User: The target is a DUF503 domain-containing protein from Chloroflexota; "DUF" marks a domain of unknown function. The binder is a nanobody of 123 residues, and both chains are numbered sequentially along the sequences shown.
Target sequence: MHIGACTLTLNIHSSRSLKDKRQILRSITDRLKHRFNVSVSEVDNNNSWTTATLGIVCVSNDKQFTNELISRAINFVNSDRLPIEILDTSTDIISGSN
Starting nanobody: QVQLQESGGGLVQAGGSLRLSCAASGRTSGLNFMGWFRQAPGKEREFVTAINADGGYTNYADSVKGRFTISRDNAKNTAYLQMNSLKPEDTAVYYCAGLQFNPDNPSKVDIYWGQGTQVTVSS

The two are predicted to dock like this:
């Protein structure tokens, strides 16, 4: 079994309020959930209008599939036409294939 | 720290049902993901099913789709696994797992395991 977890720190440079940020994040998270079999949530108590931290999780019995799914999710965020920028990524694969 | 406690395992005849519970306690803030894994003797531990905090993400291993259902009660910090139409090949120790984005450093991920509960399906 393999658990893929990724934390993305985003800059949402077009955002002018917490409401703007939430709308942009909802659009991104909804698109991720519809395109990929992943869990997506905001994982930081950040009050910034322009920064956000997303946690993305997936799990399978296939290590390559898990790695590819996380990579595709990151690439989707990076290729999205929304005015966002990935500032940092942190990825971890947790395996229990004893 | 998060502690996970499984219950509900036992012996059942093929075609029968069991319901497993996994109660989480401790610092459960940031506990995003709960799931069930199983290990049969001489086999690797395998993914069975998982659910995220809001229930919007569920995933099932192909071998259990249509027979097993995961659910979660966030007020009790408890995940449930309803196992129907059980087969002898479902015999294993079932482990609950929880994944937490560390409340103090969300770029770090912690995983917690329960002690396991035995499920035995007789023919």
């Amino acid at each position: 079994m393999h658990i893929g977890a990724c934390t993305l720190t985003l800059n949402i440079h077009s955002s002018r309020s917490l409401k703007d940020k939430r709308q942009i994040l909802r659009s991104i998270t909804d698109r991720l959930k519809h395109r990929f079999n992943v869990s997506v949530s905001e994982v930081d108590n950040n009050n910034s209008w322009t920064t956000a931290t997303l946690g993305i999780v997936c799990v399978s019995n296939d290590k390559q599939f898990t790695n590819e799914l996380i990579s595709r999710a990151i690439n989707f965020v990076n290729s999205d036409r929304l005015p966002i920028e990935i500032l940092d990524t942190s990825t971890d694969i947790i395996s229990g294939s004893n | 720290q998060v502690q996970l406690q499984e219950s509900g395992g036992g012996l059942v005849q093929a075609g029968g049902s069991l319901r497993l519970s996994c109660a989480a306690s401790g610092r459960t803030s940031g506990l995003n993901f709960m799931g069930w894994f199983r290990q049969a003797p001489g086999k690797e531990r395998e993914f069975v099913t998982a659910i995220n905090a809001d229930g919007g993400y569920t995933n099932y291993a192909d071998s259990v789709k249509g027979r097993f259902t995961i659910s979660r009660d966030n007020a009790k910090n408890t995940a449930y696994l309803q196992m129907n139409s059980l087969k002898p090949e479902d015999t294993a120790v079932y482990y609950c797992a929880g994944l937490q984005f560390n409340p103090d450093n969300p770029s770090k991920v912690d995983i917690y395991w329960g002690q396991g509960t035995q499920v035995t399906v007789s023919s």
Where on the target does the nanobody sit?

Reply: Mostly on the target's strands. A greasy patch there includes Ile3, Ala5, Val43, Val57, Val59 and Ile94. Beside it lies a more polar stretch, Asn37 to Ser41, with the basic Lys33 nearby. In the starting model, the nanobody's Phe33 (CDR1), Leu99 and Phe101 (both CDR3) meet the greasy patch, as does Phe37 of the framework. Asn32, Asn52, Tyr57 and Asn59, from CDR1 and CDR2, cover the polar stretch. All of this is computed, not measured: models supply the structures and also the verdict on whether a mutation helps, hurts or leaves binding alone. Each trial is compared with the reference, the best design so far.

User: Start with CDR3. What does glutamine in place of Ile111 do?

Reply: Predicted binding is essentially unchanged, so the starting design remains the reference. Ile111 rests against target Ile94, and so does Gln111, while the nanobody's Leu99 also reaches Ile94. Presumably the longer polar side chain still offers enough carbon to cover that spot.

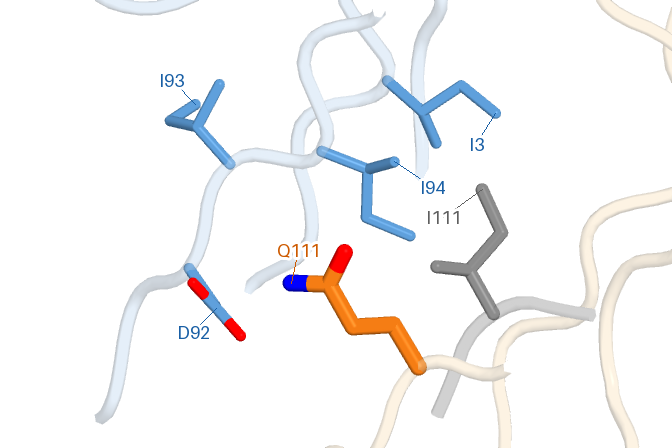
Glutamine (orange) in place of the nanobody's Ile111 (gray), with target Ile3, Asp92, Ile93 and Ile94 in blue. Each close-up shows one of several predicted models, with close polar atoms joined by dashes; the text goes by what most predictions agree on, which may be fewer bonds.

User: And phenylalanine in place of Asp54, in CDR2?

Reply: It is expected to be a weaker binder, and the reference stays as it was. Neither side chain holds a steady contact with the target, so the contacts don't explain the loss. One inference is that a negative charge suits the neighbourhood of target Lys33, and phenylalanine removes it.

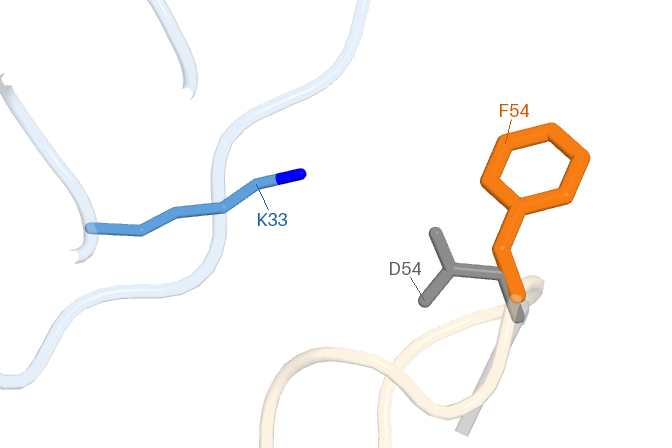
Phenylalanine in place of the nanobody's Asp54, near target Lys33.

User: What about isoleucine in place of Thr58, also in CDR2?

Reply: This one is a predicted gain, and Ile58 is carried forward in the new reference. The contacts offer no reason: Thr58 only grazes target Asn37, and Ile58 touches nothing steadily. The benefit may come from within the nanobody, but the model doesn't show that.

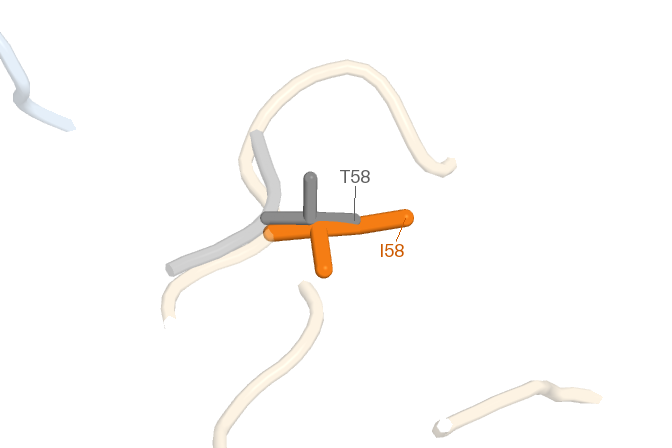
Isoleucine in place of the nanobody's Thr58, with no target residue close enough to be drawn.

User: Next, two mutations together: serine in place of Gly56 and leucine in place of Val109.

Reply: Predicted affinity is higher, and both mutations enter the reference. In CDR2, Gly56 had no steady contact, whereas Ser56 lies against target Lys33. In CDR3, Leu109 keeps Val109's place against target Ala5. Elsewhere, Asn59 gains a hydrogen bond to target Asn37, and Phe37 lets go of target Ile3. A larger greasy side chain at 109 plausibly suits this patch, but the trial can't say which mutation earns the gain.

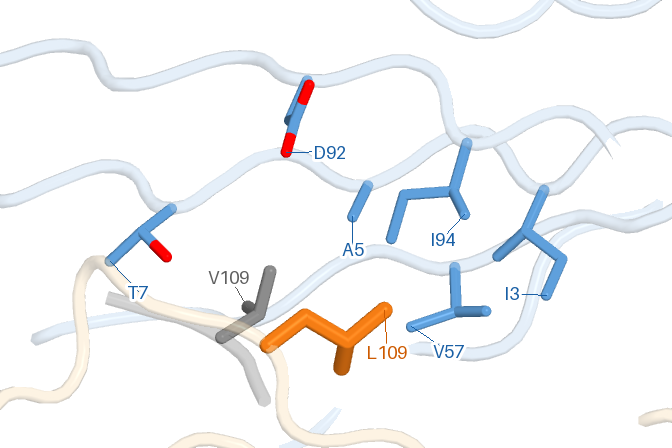
Leucine in place of the nanobody's Val109, near target Ile3, Ala5, Thr7, Val57, Asp92 and Ile94.

User: Another pair: histidine in place of Tyr57 and isoleucine in place of Leu109.

Reply: By the model, the pair is less likely to bind, and neither mutation is kept. Tyr57 lies along target Asn37, Val38 and Ser39 and hydrogen-bonds to the backbone of Val59. His57 keeps the first three contacts but loses that bond. Ile109 touches more than Leu109 did, adding target Thr7, Thr91 and Asp92 to Ala5. The whole pose shifts, though, and the framework loses contacts with target Met1, including a backbone hydrogen bond from Arg45. The shift may matter more than either side chain, and the two mutations can't be separated.

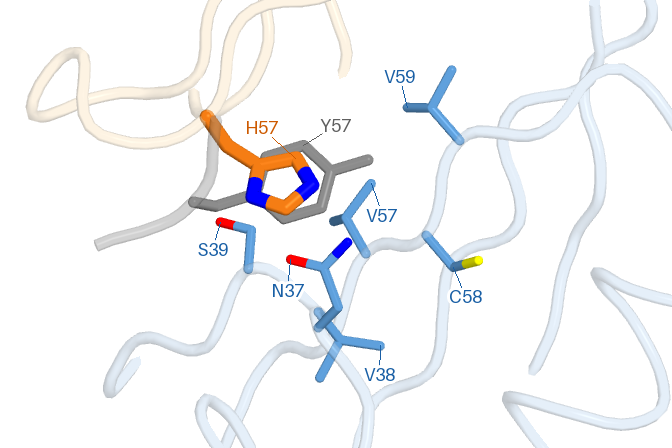
Histidine in place of the nanobody's Tyr57, near target Asn37, Val38, Ser39, Val57, Cys58 and Val59.

User: Now leucine in place of Phe101, in CDR3.

Reply: A large predicted loss, so Phe101 stays. In the reference it is surrounded by target Ala5, Cys6, Val43, Gly55 and Val57. With leucine, the model no longer places the nanobody with confidence, so the new contacts can't be read. The likely reason is that leucine, though greasy, lacks the size and aromatic ring that fill this spot.

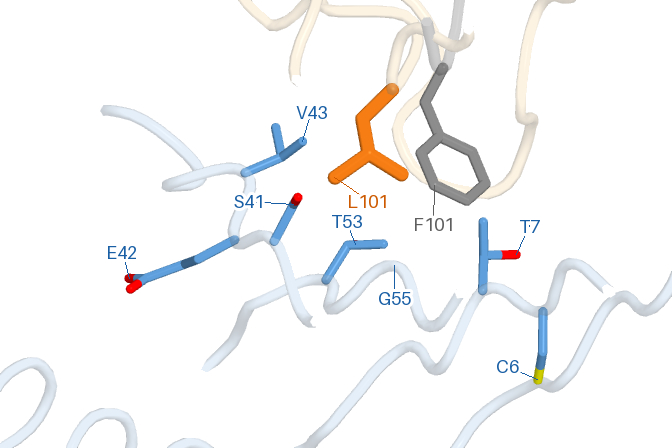
Leucine in place of the nanobody's Phe101, near target Cys6, Thr7, Ser41, Glu42, Val43, Thr53 and Gly55.

User: And threonine in place of Ser107, a little further along CDR3?

Reply: There is no real change in predicted binding, and the reference keeps its serine. Ser107 lightly touches target Thr7 and Ser90, while Thr107 rests more firmly on Ser90. The two side chains are close in size and polarity, which probably explains the tie.

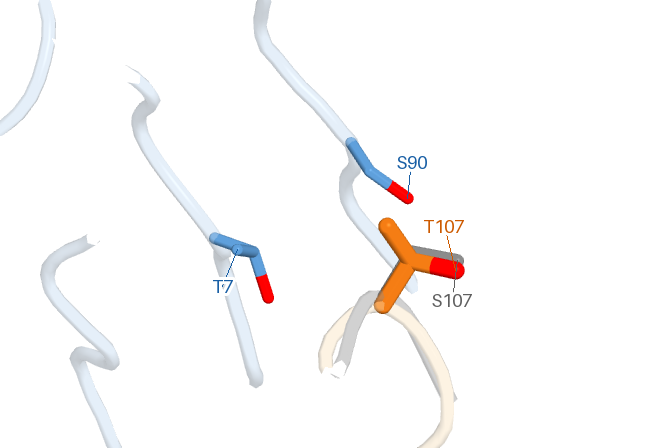
Threonine in place of the nanobody's Ser107, near target Thr7 and Ser90.

User: Back to Phe101: what if serine replaces it?

Reply: It is expected to be a far weaker binder, and phenylalanine is retained. Again the model finds no dependable placement, so there are no new contacts to compare. Serine is small and polar where the target offers a largely greasy surface, so it probably can't replace what the ring covers.

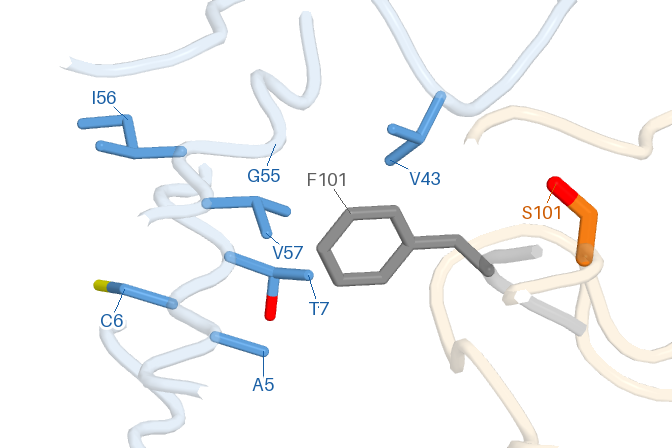
Serine in place of the nanobody's Phe101, near target Ala5, Cys6, Thr7, Val43, Gly55, Ile56 and Val57.

User: What about isoleucine in place of Phe33, in CDR1?

Reply: Predicted binding is improved, and Ile33 joins the reference. Phe33 touches target Ser39, Val57 and Val59; Ile33 keeps the first two and gives up Val59. Nearby, Asn32 now hydrogen-bonds to target Ser39, and Arg45 reaches Ser97. A smaller greasy side chain seems to be enough against Val57, so an aromatic ring isn't needed here.

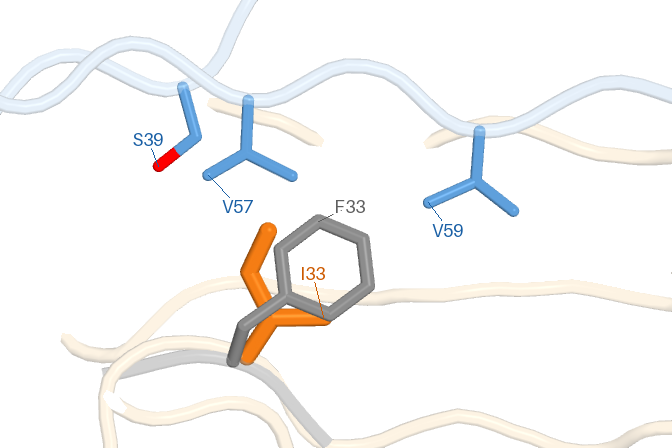
Isoleucine in place of the nanobody's Phe33, near target Ser39, Val57 and Val59.

User: Next door, glutamine in place of Asn32?

Reply: Predicted affinity is about the same, and Asn32 remains in the reference. Gln32 keeps the hydrogen bond to target Ser39, adds others to the backbones of Ser39 and Gly55, and touches Ser41. In exchange, Ile33 loses its contact with Ser39. The longer amide reaches further, but the extra bonds bring no predicted benefit on their own.

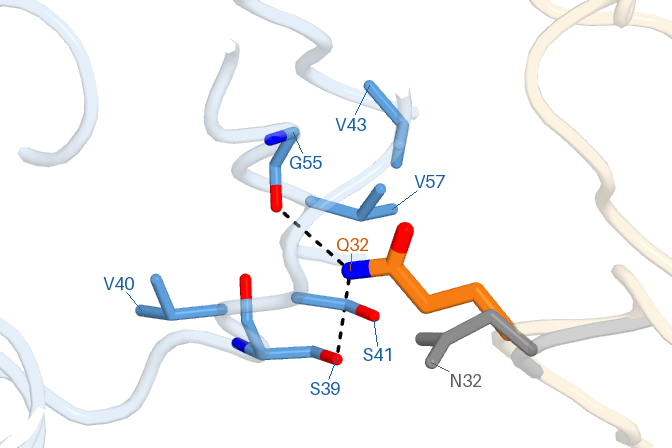
Glutamine in place of the nanobody's Asn32, near target Ser39, Val40, Ser41, Val43, Gly55 and Val57.

User: And serine in place of Asn52, in CDR2?

Reply: The model sees no meaningful difference, so the reference doesn't change. Asn52 hydrogen-bonds to target Ser39, while the shorter Ser52 only brushes it. That bond apparently counts for little.

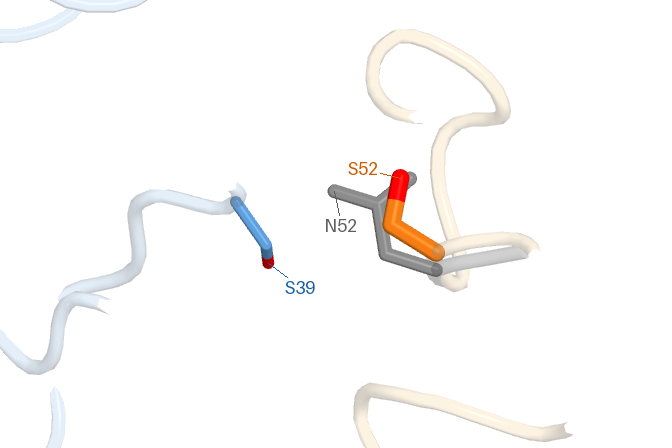
Serine in place of the nanobody's Asn52, near target Ser39.

User: Now four mutations at once: leucine in place of Ile58, proline in place of Leu99, leucine in place of Phe101 and tyrosine in place of Pro106.

Reply: Together they are far less likely to bind, by the model, and none is adopted. Leu58 grazes target Asn37 just as Ile58 did, and Pro99 still touches Ile3. Leu101 keeps Gly55 and Val57 but loses Ala5 and Val43. Tyr106 gains hydrogen bonds to target Thr7 and Val43, and Leu109 gains contacts with Ile3 and Asp92. The loss fits the earlier result for leucine at 101, but this trial can't assign it to one mutation.

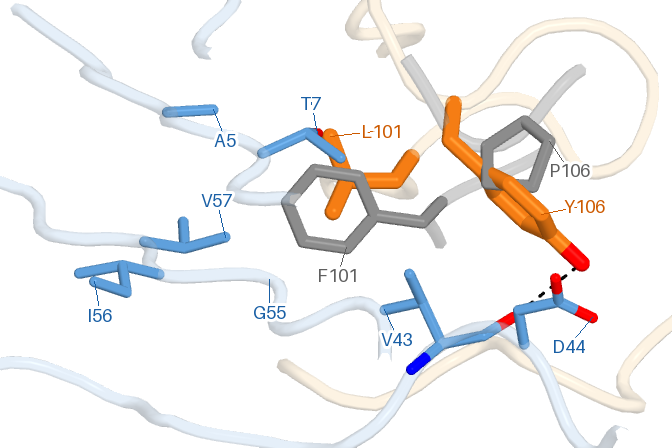
Leucine in place of Phe101 and tyrosine in place of Pro106 on the nanobody, near target Ala5, Thr7, Val43, Asp44, Gly55, Ile56 and Val57.

User: Try threonine in place of Ser107 again, now that the reference carries Ile33.

Reply: Predicted binding is unchanged once more, and serine stays. As before, the light touch on target Thr7 and Ser90 becomes a firmer contact with Ser90. Position 107 seems to accept either small hydroxyl side chain.

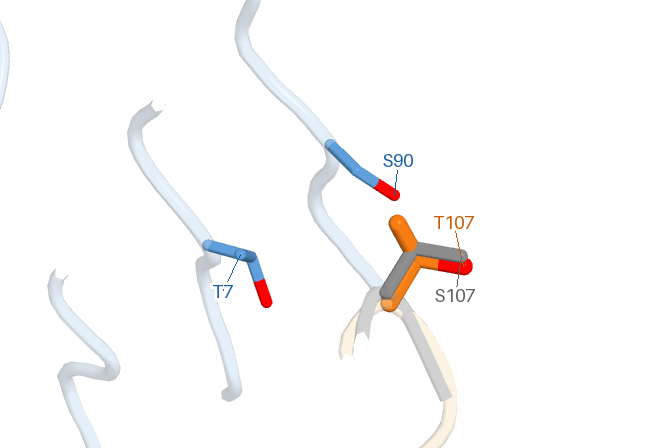
Threonine in place of Ser107 on the nanobody carrying Ile33, near target Thr7 and Ser90.

User: Another four: glycine in place of Asn32, leucine in place of Ser56, methionine in place of Tyr57 and tyrosine in place of Pro106.

Reply: This set brings a large predicted loss, and the reference is kept. Gly32 has no side chain to hydrogen-bond with target Ser39, and Leu56 gives up Lys33. Met57 still touches Asn37 and Val38 but loses Ser39 and the bond to the backbone of Val59. Tyr106 adds a contact with Val43. Several polar contacts vanish together, which probably hurts, though no single mutation can be blamed.

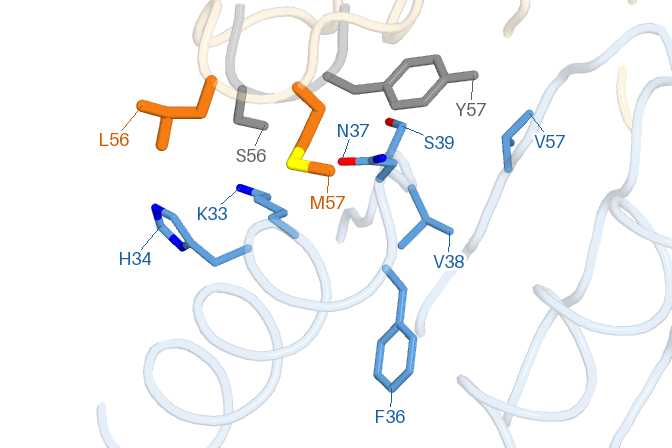
Methionine in place of Tyr57 and leucine in place of Ser56 on the nanobody, near target Lys33, His34, Phe36, Asn37, Val38, Ser39 and Val57.

User: What does serine in place of Ala53 do, in CDR2?

Reply: Next to nothing: predicted affinity holds level, and Ala53 remains. Neither side chain has a steady contact with the target, which fits a position that tolerates a small change.

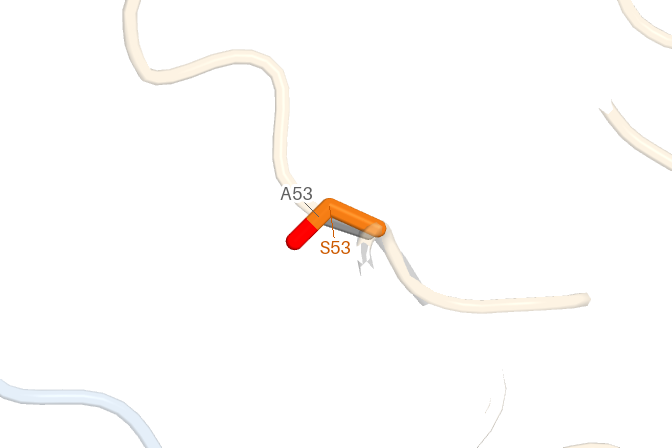
Serine in place of the nanobody's Ala53, with no target residue close enough to be drawn.

User: And glutamate in place of Asp54?

Reply: It is expected to bind about as well as the reference, which keeps its aspartate. In the current model, Asp54 forms a salt bridge with target Lys33, and Glu54 preserves it. Two lighter contacts go, Arg45 with Ser97 and Ser56 with Lys33. Keeping the negative charge probably matters more than the side chain's length.

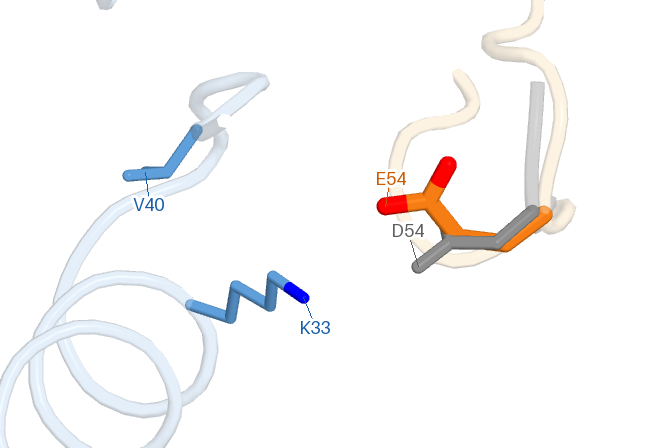
Glutamate in place of the nanobody's Asp54, near target Lys33 and Val40.

User: Four more together: serine in place of Asn52, threonine in place of Ser56, arginine in place of Ser107 and serine in place of Leu109.

Reply: Predicted binding is sharply reduced, and the reference stands. Arg107 forms a salt bridge with target Asp88 and a backbone hydrogen bond to Ser90, yet the set still fails to gain. Ser109 only skims Ala5, where Leu109 sat firmly. Ser52 and Thr56 also hold their neighbours, Ser39 and Lys33, more loosely. Serine at 52 is neutral alone, so the trouble probably lies elsewhere, perhaps in losing a greasy side chain at 109, but the trial doesn't isolate it.

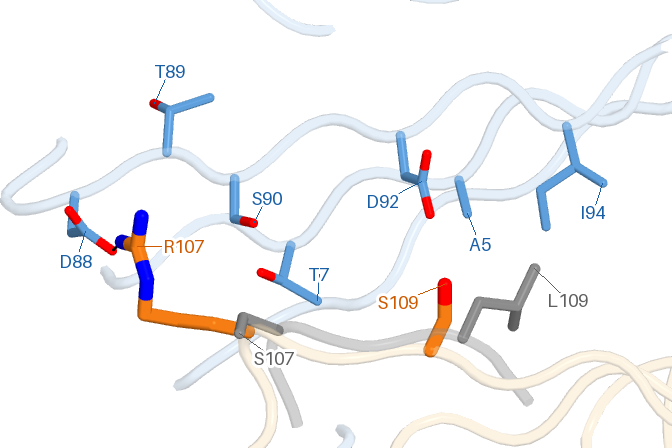
Arginine in place of Ser107 and serine in place of Leu109 on the nanobody, near target Ala5, Thr7, Asp88, Thr89, Ser90, Asp92 and Ile94.

User: How about asparagine in place of Leu99, in CDR3?

Reply: A predicted loss, so Leu99 is retained. Leu99 rests on target Ile3; Asn99 leaves it and only grazes Val57. A polar amide is likely a poor match for these greasy neighbours.

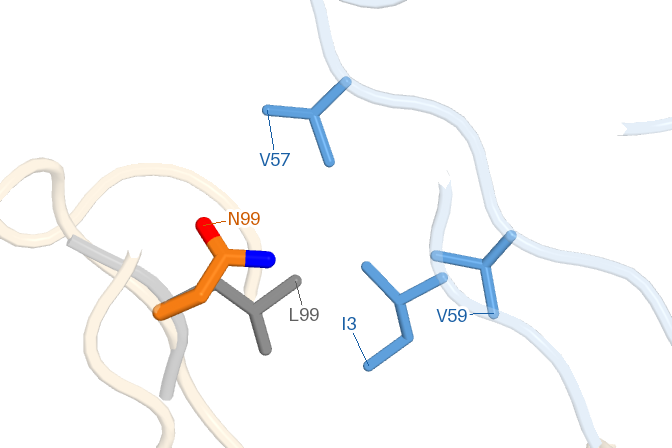
Asparagine in place of the nanobody's Leu99, near target Ile3, Val57 and Val59.

User: And this set: glutamine in place of Asn32, valine in place of Ile33, serine in place of Asn52 and threonine in place of Ser107?

Reply: It is expected to be a stronger binder, and all four mutations go into the reference. Gln32 hydrogen-bonds to target Ser39 and the backbone of Gly55, and touches Ser41. Val33 keeps Val57 but drops Ser39. Ser52 loosens its hold on Ser39, Thr107 settles on Ser90, and Phe101 also reaches Ile56. The mutations at 32, 52 and 107 are each neutral alone, so the gain may come from valine or from the combination; the trial can't tell which.

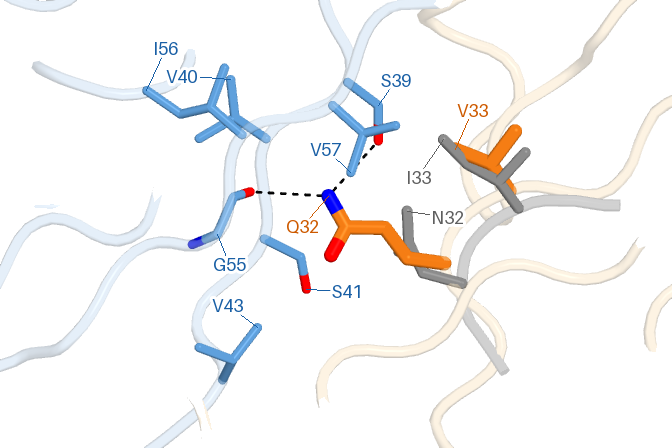
Glutamine in place of Asn32 and valine in place of Ile33 on the nanobody, near target Ser39, Val40, Ser41, Val43, Gly55, Ile56 and Val57.

User: Which design is best overall, and how does it compare with the start?

Reply: The one from that trial. It is predicted to bind far better than the starting design, and its interface is modelled with confidence. It carries Gln32, Val33, Ser52, Ser56, Ile58, Thr107 and Leu109.
Final nanobody: QVQLQESGGGLVQAGGSLRLSCAASGRTSGLQVMGWFRQAPGKEREFVTAISADGSYINYADSVKGRFTISRDNAKNTAYLQMNSLKPEDTAVYYCAGLQFNPDNPTKLDIYWGQGTQVTVSS

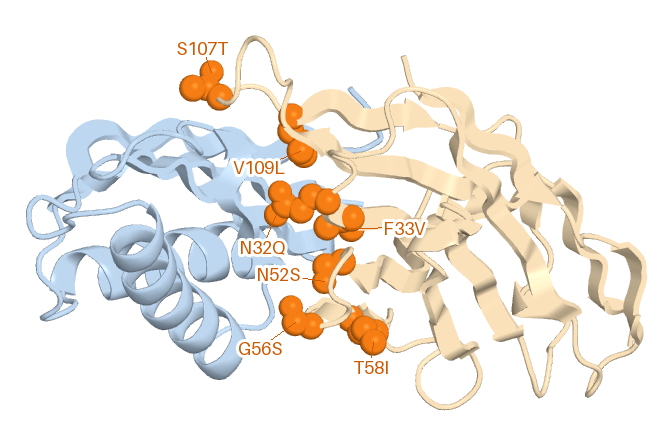
The whole final complex, with the target in pale blue, the nanobody in pale orange and the side chains that differ from the start as orange spheres.

User: So what does this target want from a binder?

Reply: Above all, the predictions favor a large aromatic side chain at 101, buried among target Ala5, Val43 and Val57: leucine and serine each cost heavily there. They also favor greasy side chains around it. Leucine at 99 suits Ile3, and asparagine doesn't. At 33, a compact branched side chain facing Val57 does better than phenylalanine, with isoleucine tested alone and valine only in a group. Leucine at 109, against Ala5 and Ile94, looks favorable, but every mutation there came with others.

At the polar edge, position 54 wants a negative charge for Lys33. Aspartate and glutamate serve equally, and phenylalanine is best avoided. Tyrosine at 57 spans Asn37 to Ser39 and bonds to the backbone of Val59; both replacements came in losing sets, so keeping it is prudent rather than proven. Isoleucine at 58 helps for reasons the contacts don't show.

Some positions are forgiving: asparagine or glutamine at 32, asparagine or serine at 52, alanine or serine at 53, and serine or threonine at 107. Glutamine at 111 was also neutral, though only in the starting design. An added hydrogen bond or salt bridge is no guarantee of a gain, so the predictions favor securing the greasy core first and treating polar extras as secondary.